# Nanobody design against Avd, residue by residue

The target is the bacterial diversity-generating retroelement protein Avd.

Target sequence: MSNKEIKIIPVLYDLILWYSPKISQYPKKFKYTIGDRITNSMLEILETVIEAKYSSDQKSDFLRKANLHLEKLRFLVRLSKDLQCISIKSFEYAANKINEIGRMIGGWEKYSRQKENGQKI

Starting nanobody, numbered sequentially rather than by an antibody scheme: DVQLVESGGGVVQPGGSLRLSCVASGYTISKYLMGWYRQAPGKEREKVAHILPNGIISYADSAKGRFTISRDESKNTVYLQMNSLRPEDTAAYYCRAIDVEEEAFYWGQGTLVTVSS

Predicted structure:
């Protein structure tokens, strides 16, 4: 098992805890729309990655689903910056963490798909 | 082992209210990401509400303005106050704890809510 799988969940959870106070400071017109969608997207990724951990033969499917939610999160975080809901520094930090998580999901998905097809890297 | 036991479900008329409880044993609920989910017959399980360890709360669109999640650490209990209930809220309601440290889920057995005239 790759040590990279272990890192996804702690990094994502730290991002959730870091980002949540930012959302509480969004303007009201964005807090309960864009803000809530960001929170829900992060939770979807977390839940889906945990499900992938415990799947014996569908890890790559769960990880592709997690990656779709990550792309939605990436868009919503950029939109938050464009609407001035978060600072440029906060956007850069979040974007860097999203990229880090994306690389880990992508690597794990590729490894899992090959294992499920009877090949080992 | 962590065990979650839901209670408070029942049959209620549209517009009514119910308060669901989820009592945890084996561990302190403030450590977990706690959530309520529901599954109507023939449908996928869906999120209703979450409360993070730091107290931040999130609701699904279907729950906003009508449902309130809260927790009472002294009773190791998470609540879902459901107001203005509608027939489409009819479902089995489940409590879930996400243990980030162990990278695991713990599910309750569920409590049935039926909203009918």
């Amino acid at each position: 098992m790759s040590n990279k799988e272990i890192k996804i969940i702690p990094v994502l959870y730290d991002l959730i805890l870091w980002y949540s106070p930012k959302i509480s400071q969004y303007p009201k017109k964005f807090k309960y729309t864009i803000g809530d969608r960001i929170t829900n997207s992060m939770l979807e990724i977390l839940e889906t990655v945990i499900e992938a951990k415990y799947s014996s033969d569908q890890k790559s499917d769960f990880l592709r689903k997690a990656n779709l939610h990550l792309e939605k999160l990436r868009f919503l975080v950029r939109l938050s910056k464009d609407l001035q809901c978060i600072s440029i520094k906060s956007f850069e930090y979040a974007a860097n963490k999203i990229n880090e998580i994306g690389r880990m999901i992508g690597g794990w998905e590729k490894y899992s798909r090959q294992k499920e097809n009877g090949q080992k890297i | 082992d962590v065990q979650l036991v839901e209670s408070g479900g029942g049959v209620v008329q549209p517009g009514g209210s119910l308060r669901l409880s989820c009592v945890a044993s084996g561990y302190t609920i403030s450590k977990y990401l706690m959530g309520w989910y529901r599954q109507a017959p023939g449908k996928e399980r869906e999120k209703v509400a979450h409360i993070l360890p730091n107290g931040i709360i999130s609701y699904a669109d279907s729950a906003k303005g009508r449902f309130t999640i809260s927790r009472d650490e002294s009773k190791n209990t998470v609540y879902l106050q459901m107001n203005s209930l509608r027939p489409e809220d009819t479902a089995a309601y489940y409590c879930r704890a996400i243990d980030v440290e162990e990278e695991a889920f713990y599910w309750g057995q569920g409590t049935l809510v039926t909203v009918s005239s």

All structures and binding effects described here come from computation, not experiment.

## The three CDR loops

Trial 1: What does Pro53Thr do in the binder's CDR2?

Result: The replacement is predicted to be neutral, so the starting design remains the reference, the best design so far and the basis for the next trial. Proline rests against target Tyr13. Threonine keeps that contact and adds side-chain and backbone hydrogen bonds, while binder Leu33 also reaches the tyrosine, all without a clear benefit.

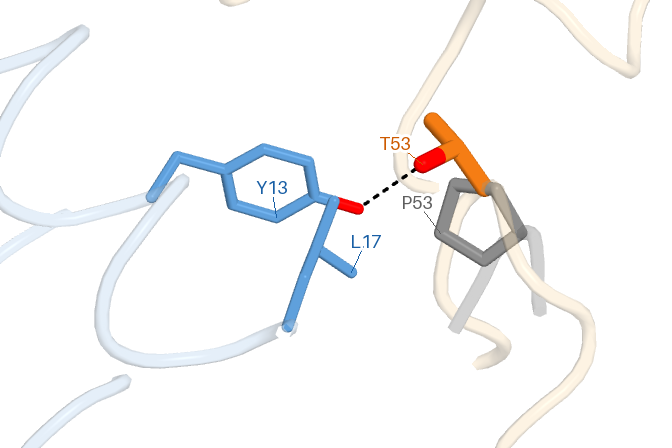
Pro53Thr with the old side chain in gray, the new one in orange, and target Tyr13 and Leu17 in blue. Each close-up shows one of several predicted models, with close polar atoms joined by dashes; the text counts only contacts that most of the models share.

Trial 2: How does Leu33Gln fare in CDR1?

Result: This variant is expected to be a far weaker binder and is dropped. Leucine makes a hydrophobic contact with target Leu43, where a polar amide may be costly to bury. The variant cannot be placed reliably on the target, so its contacts are unknown.

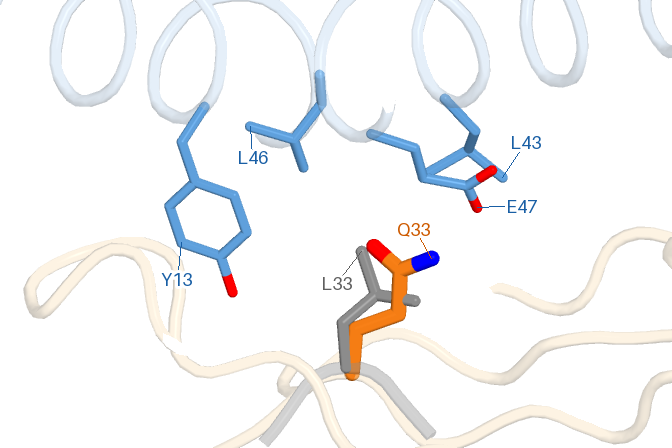
Leu33Gln laid onto the earlier design's pose, with target Tyr13, Leu43, Leu46 and Glu47.

Trial 3: What happens with Val100Ile in CDR3?

Result: The prediction is about level, and valine stays. Both side chains lie against target Tyr13. The larger isoleucine finds no new partner, and binder Pro53 loses its contact with that tyrosine.

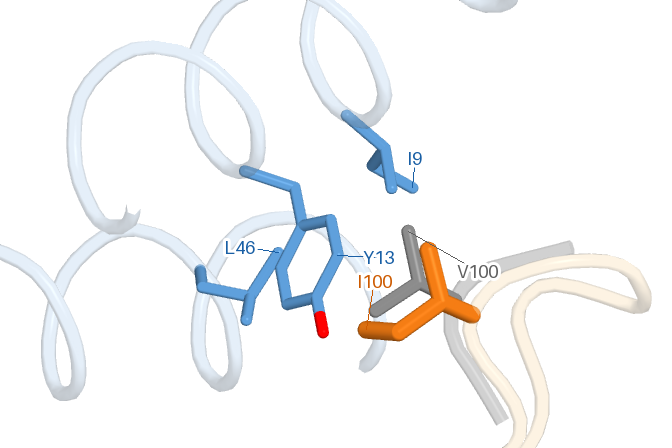
Val100Ile with target Ile9, Tyr13 and Leu46.

Trial 4: What is the effect of Arg96Lys at the base of CDR3?

Result: Lysine is predicted to stabilize the complex, and this design becomes the reference. Arginine both presses against target Glu47 and forms a salt bridge with it, whereas lysine keeps only the salt bridge. The charge pairing seems sufficient, though the contacts do not explain the gain.

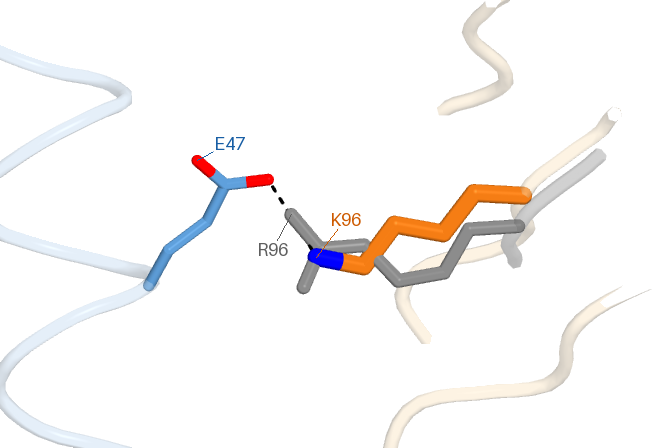
Arg96Lys with target Glu47.

Trial 5: How do Glu103Ser and Phe105Met act together in CDR3?

Result: The pair comes out behind in the prediction and is discarded. Serine still touches target Lys53 and keeps the backbone hydrogen bond to target Tyr54, but loses the salt bridge to that lysine and the contact with target Ile9. Methionine covers target Glu47, Ile50 and Glu51 as phenylalanine does, and binder Ile56 gains a contact with target Pro21. The losses at 103 are a plausible cause, but either replacement could be responsible.

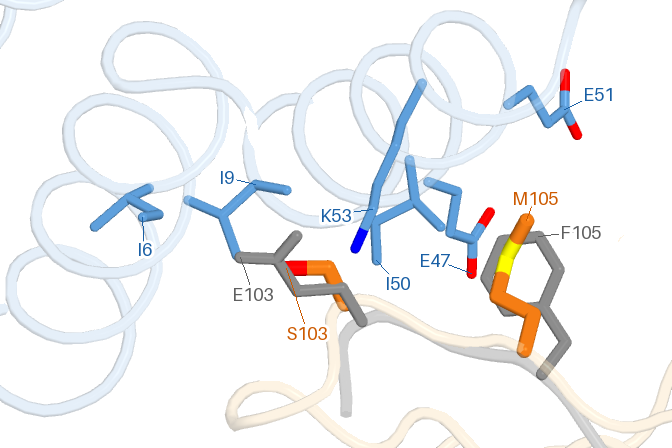
Glu103Ser and Phe105Met with target Ile6, Ile9, Glu47, Ile50, Glu51 and Lys53.

## Along the CDR2 strand

Trial 6: What does Ile56Phe do in CDR2?

Result: The variant is expected to be a stronger binder and is the new reference. Isoleucine contacts target Ser20, while phenylalanine also reaches target Ile23 and Thr39. The broad ring probably covers more of the helical surface.

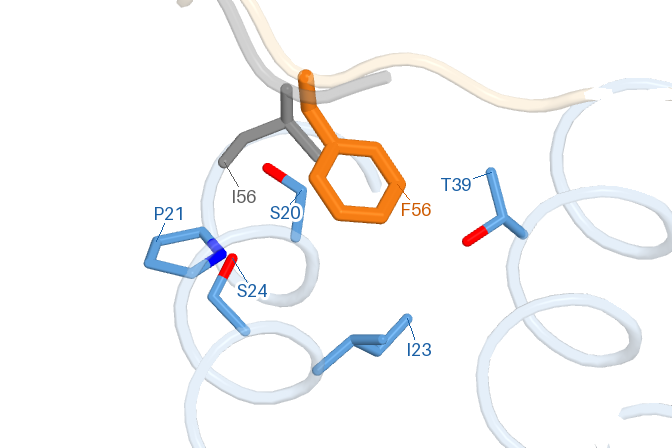
Ile56Phe with target Ser20, Pro21, Ile23, Ser24 and Thr39.

Trial 7: What follows from Tyr59Phe, which removes a hydroxyl in CDR2?

Result: Predicted binding hardly changes, so tyrosine is retained. Tyrosine only grazes target Asn40 here, and the phenylalanine variant forms a backbone hydrogen bond to it. Either residue can supply that backbone, and the hydroxyl appears dispensable.

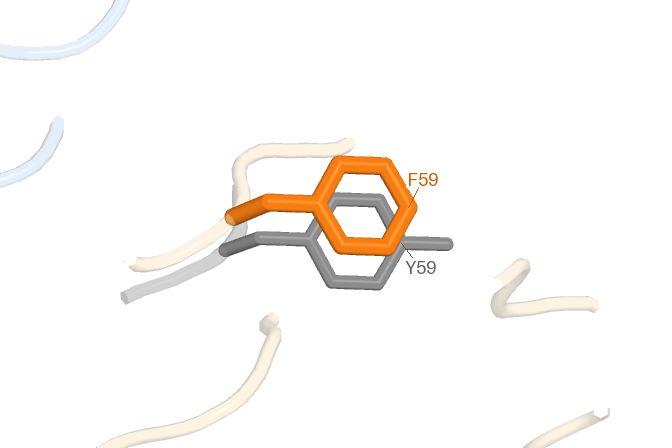
Tyr59Phe, with no target residue close enough to be drawn.

Trial 8: How does Phe56Leu compare in CDR2?

Result: Leucine is predicted to be deleterious, and Phe56 stays. It still meets target Ser20 and Thr39 but no longer target Ile23. Together with the isoleucine comparison, this suggests that the site rewards the reach of a ring over a smaller hydrophobic group.

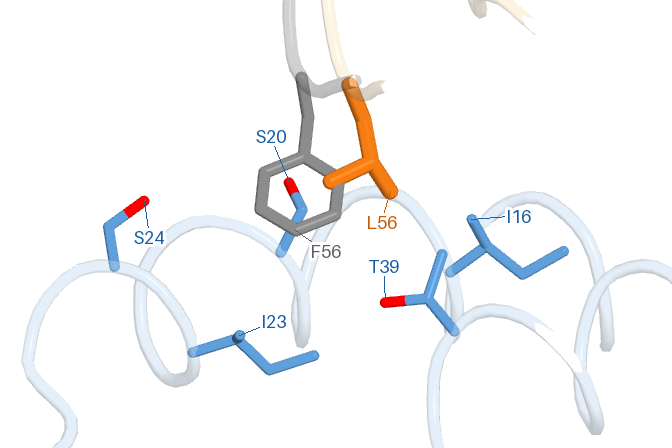
Phe56Leu with target Ile16, Ser20, Ile23, Ser24 and Thr39.

Trial 9: What about Ser58Ala, also in CDR2?

Result: Alanine comes out ahead in the prediction and joins the reference. It keeps the contact with target Thr39 and gives up serine's hydrogen bond to target Asn40. A hydroxyl must shed water to enter an interface, and this bond may not repay that cost.

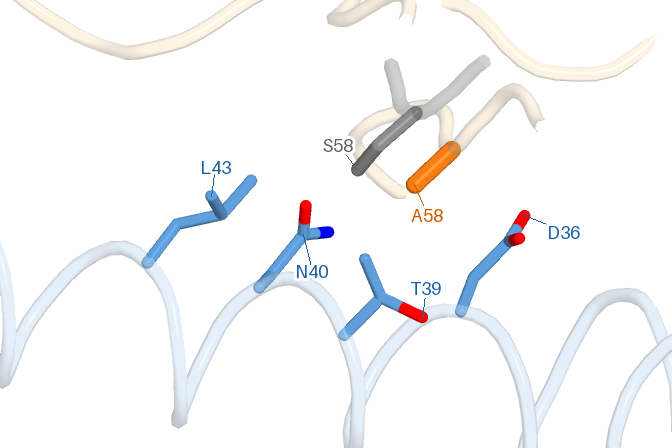
Ser58Ala with target Asp36, Thr39, Asn40 and Leu43.

## Across the loops and their edges

Trial 10: What happens when Leu52Thr in CDR2 is combined with Glu103Thr in CDR3?

Result: The combination is predicted to destabilize the complex and is not kept. Leu52 sits against target Ile16, while the shorter threonine only brushes target Ile16, Leu17 and Ser20. Binder Asn54 also loses its hydrogen bond to that serine. Thr103 stays against target Ile9 and Lys53 but trades the salt bridge for side-chain hydrogen bonds to target Lys53 and Tyr54. Looser packing and the lost charge pair could both contribute.

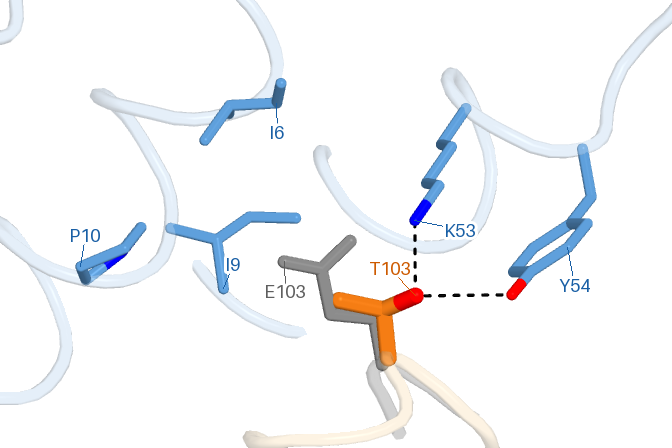
Glu103Thr with target Ile6, Ile9, Pro10, Lys53 and Tyr54.

Trial 11: How do Ile57Thr in CDR2 and Glu102Lys in CDR3 fare?

Result: Together they are predicted to be beneficial, and both enter the reference. Either residue at 57 only skims target Asp36. Lys102 lacks glutamate's backbone hydrogen bond to target Tyr54 and lies loosely near target Lys53 and Tyr54, while binder Pro53 gains contact with target Tyr13. These shifts do not clearly explain the gain, and neither replacement can be credited alone.

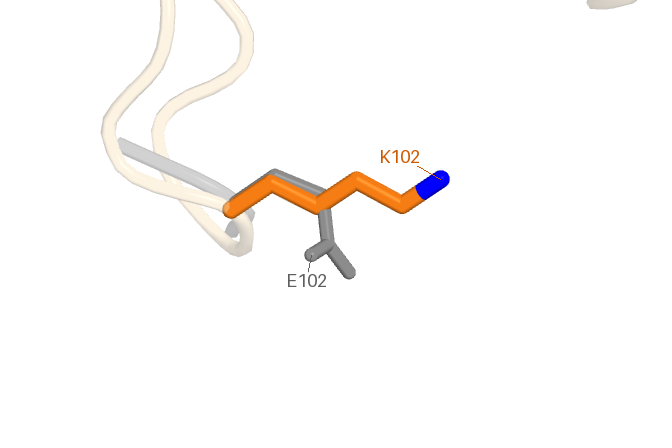
Glu102Lys, with no target residue near enough to be shown.

Trial 12: What do Thr28Pro in CDR1 and Pro53Thr in CDR2 do together?

Result: The prediction is roughly a tie, leaving the reference unchanged. Neither residue at 28 has a lasting contact with the target. Thr53 exchanges proline's packing against target Tyr13 for a hydrogen bond, and binder Asn54 gains contact with target Leu17.

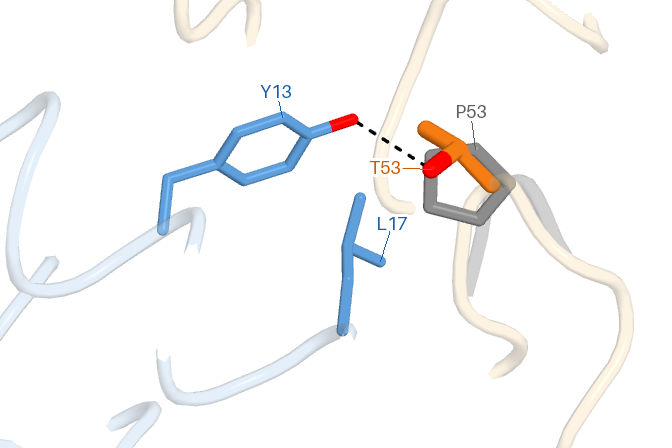
Pro53Thr with target Tyr13 and Leu17.

Trial 13: What is the effect of Tyr59Ser in CDR2 with Phe105Ile in CDR3?

Result: A weaker binder is expected, so neither is adopted. Ser59 only grazes target Asp36 and lacks the backbone hydrogen bond that Tyr59 now makes to target Asn40. Ile105 keeps target Glu47 and Ile50 but misses Glu51.

Binder framework residue Lys47 also trades its salt bridges with target Glu44 and Glu47 for a hydrogen bond to target Asn40, and contact with target Thr39 passes from binder Ala58 to His50. Losing either ring could matter.

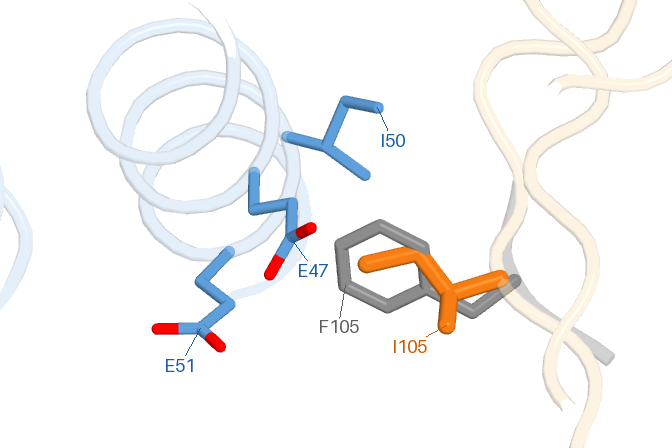
Phe105Ile with target Glu47, Ile50 and Glu51.

Trial 14: How does Pro53Thr alone behave in the current reference's CDR2?

Result: It is again predicted to be neutral, and proline stays. Threonine keeps the contact with target Tyr13 and adds side-chain and backbone hydrogen bonds, while binder Asn54 meets target Leu17. The new bonds may merely offset the loss of proline's rigidity.

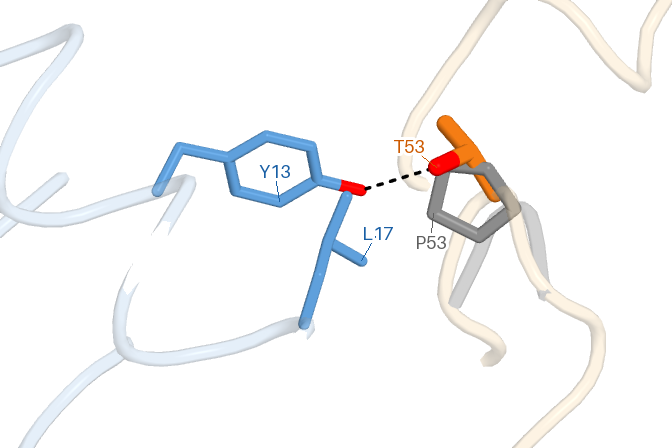
Pro53Thr beside target Tyr13 and Leu17.

Trial 15: What does Tyr59Glu do in CDR2?

Result: Glutamate comes out behind in the prediction and is set aside. The backbone hydrogen bond to target Asn40 disappears, and a negative charge lands near target Asp36. Binder Lys47 again swaps its salt bridges for a hydrogen bond to target Asn40, binder His50 meets target Thr39, and binder Pro53 leaves target Tyr13. Repulsion probably contributes, but the similar rearrangement with serine suggests that the ring also supports neighboring contacts.

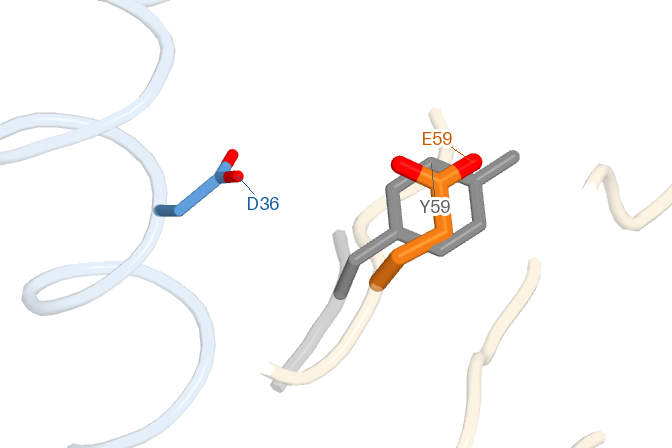
Tyr59Glu with target Asp36.

Trial 16: What about Ile29Val in CDR1?

Result: Predicted binding is about the same, and the reference stands. Neither side chain steadily touches the target, which may be why trimming a carbon matters little.

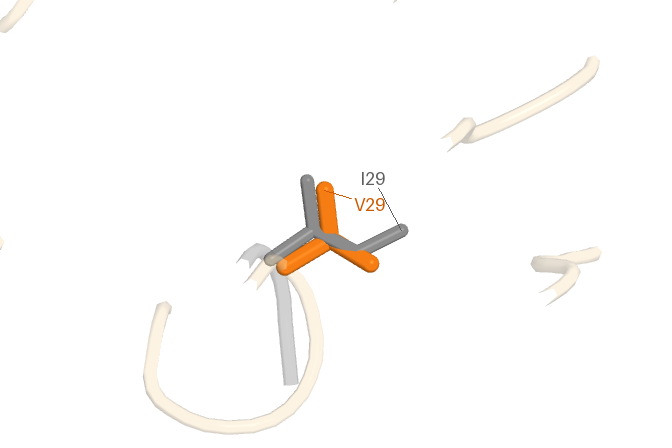
Ile29Val, with no target residue close enough to be drawn.

Trial 17: How does Phe56Gln in CDR2 combine with Phe105Tyr in CDR3?

Result: The pair is predicted to be deleterious, so both phenylalanines remain. Phe56 now lies across target Ser20, Pro21 and Ser24. Glutamine keeps the first contact, loses the second and hydrogen-bonds to the third. Tyr105 retains target Ile50 and Glu51 but loses Glu47, and binder Pro53 parts from target Tyr13. Reduced packing at either site could explain the outcome.

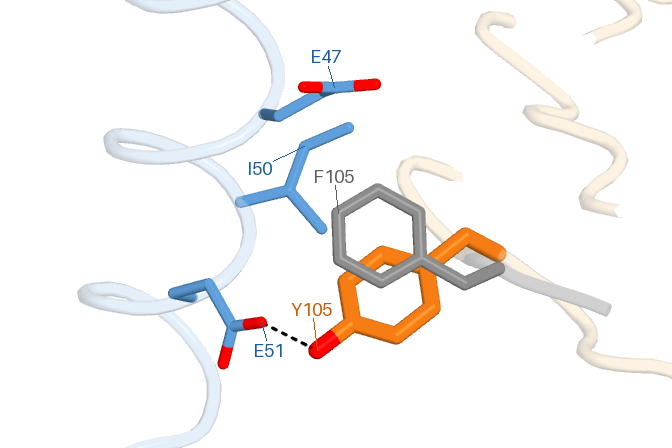
Phe105Tyr with target Glu47, Ile50 and Glu51.

Trial 18: What does Thr28Pro do by itself in CDR1?

Result: The replacement is predicted to be neutral and is not carried forward. Neither residue makes a persistent target contact, and the loop seems to tolerate proline's constrained backbone.

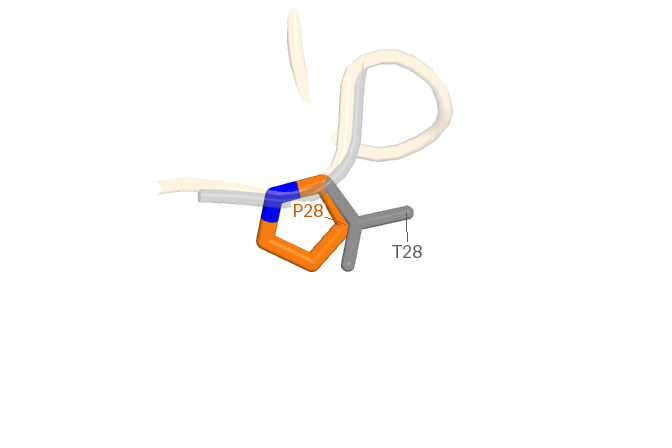
Thr28Pro, with no target residue near enough to be shown.

Trial 19: What happens with Asn54Asp in CDR2?

Result: Aspartate is predicted to destabilize the complex, and asparagine stays. Both hydrogen-bond to target Ser20. However, binder Pro53 loses target Tyr13, and binder Phe56 shifts from target Pro21 and Ser24 to Ile23 and Thr39. A charge with no positive partner may be costly here or may unsettle the loop.

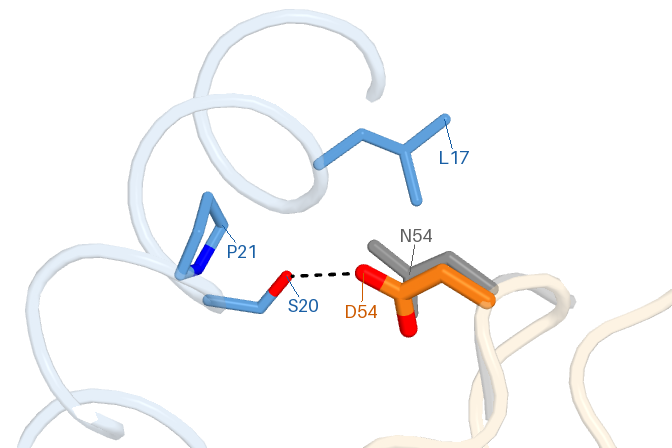
Asn54Asp with target Leu17, Ser20 and Pro21.

## The whole interface

The best design is the reference from trial 11, carrying Ile56Phe, Ile57Thr, Ser58Ala, Arg96Lys and Glu102Lys. It comes out far ahead of the start in the prediction, and its interface is modelled with confidence.

Final sequence: DVQLVESGGGVVQPGGSLRLSCVASGYTISKYLMGWYRQAPGKEREKVAHILPNGFTAYADSAKGRFTISRDESKNTVYLQMNSLRPEDTAAYYCKAIDVEKEAFYWGQGTLVTVSS

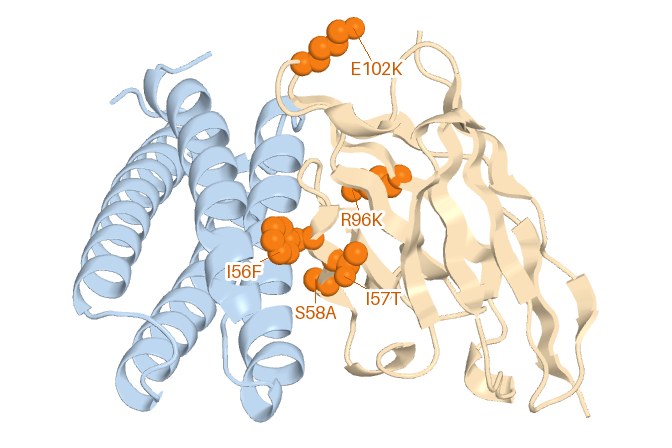
The final complex, with the target in pale blue, the binder in pale orange and the side chains that differ from the start as orange spheres.

Against Avd's helices, the predictions favor close nonpolar packing: binder Leu33 on target Tyr13 and Leu43, an aromatic Phe56 beside target Ser20, and a small Ala58 on target Thr39. Binder Leu52 on target Ile16 and Phe105 across target Glu47, Ile50 and Glu51 also look worth keeping, though they are only replaced in pairs.

The favored designs also match charges. Binder Lys47 pairs with target Glu44 and Glu47, and lysine is preferred to arginine at binder position 96, also facing target Glu47. Binder Asp61 pairs with target Arg37, and binder Glu103 with target Lys53, although no trial isolates the worth of these salt bridges. The binder does best in the predictions with an aromatic ring at 59 and an uncharged amide at 54.

The predictions argue against glutamine at binder position 33, smaller side chains at 56, and negative charges at 54 or 59. They are indifferent to the replacements tried at 28, 29, 53 and 100, and positions 53 and 58 suggest that an extra hydrogen bond is not by itself a reason to choose a residue.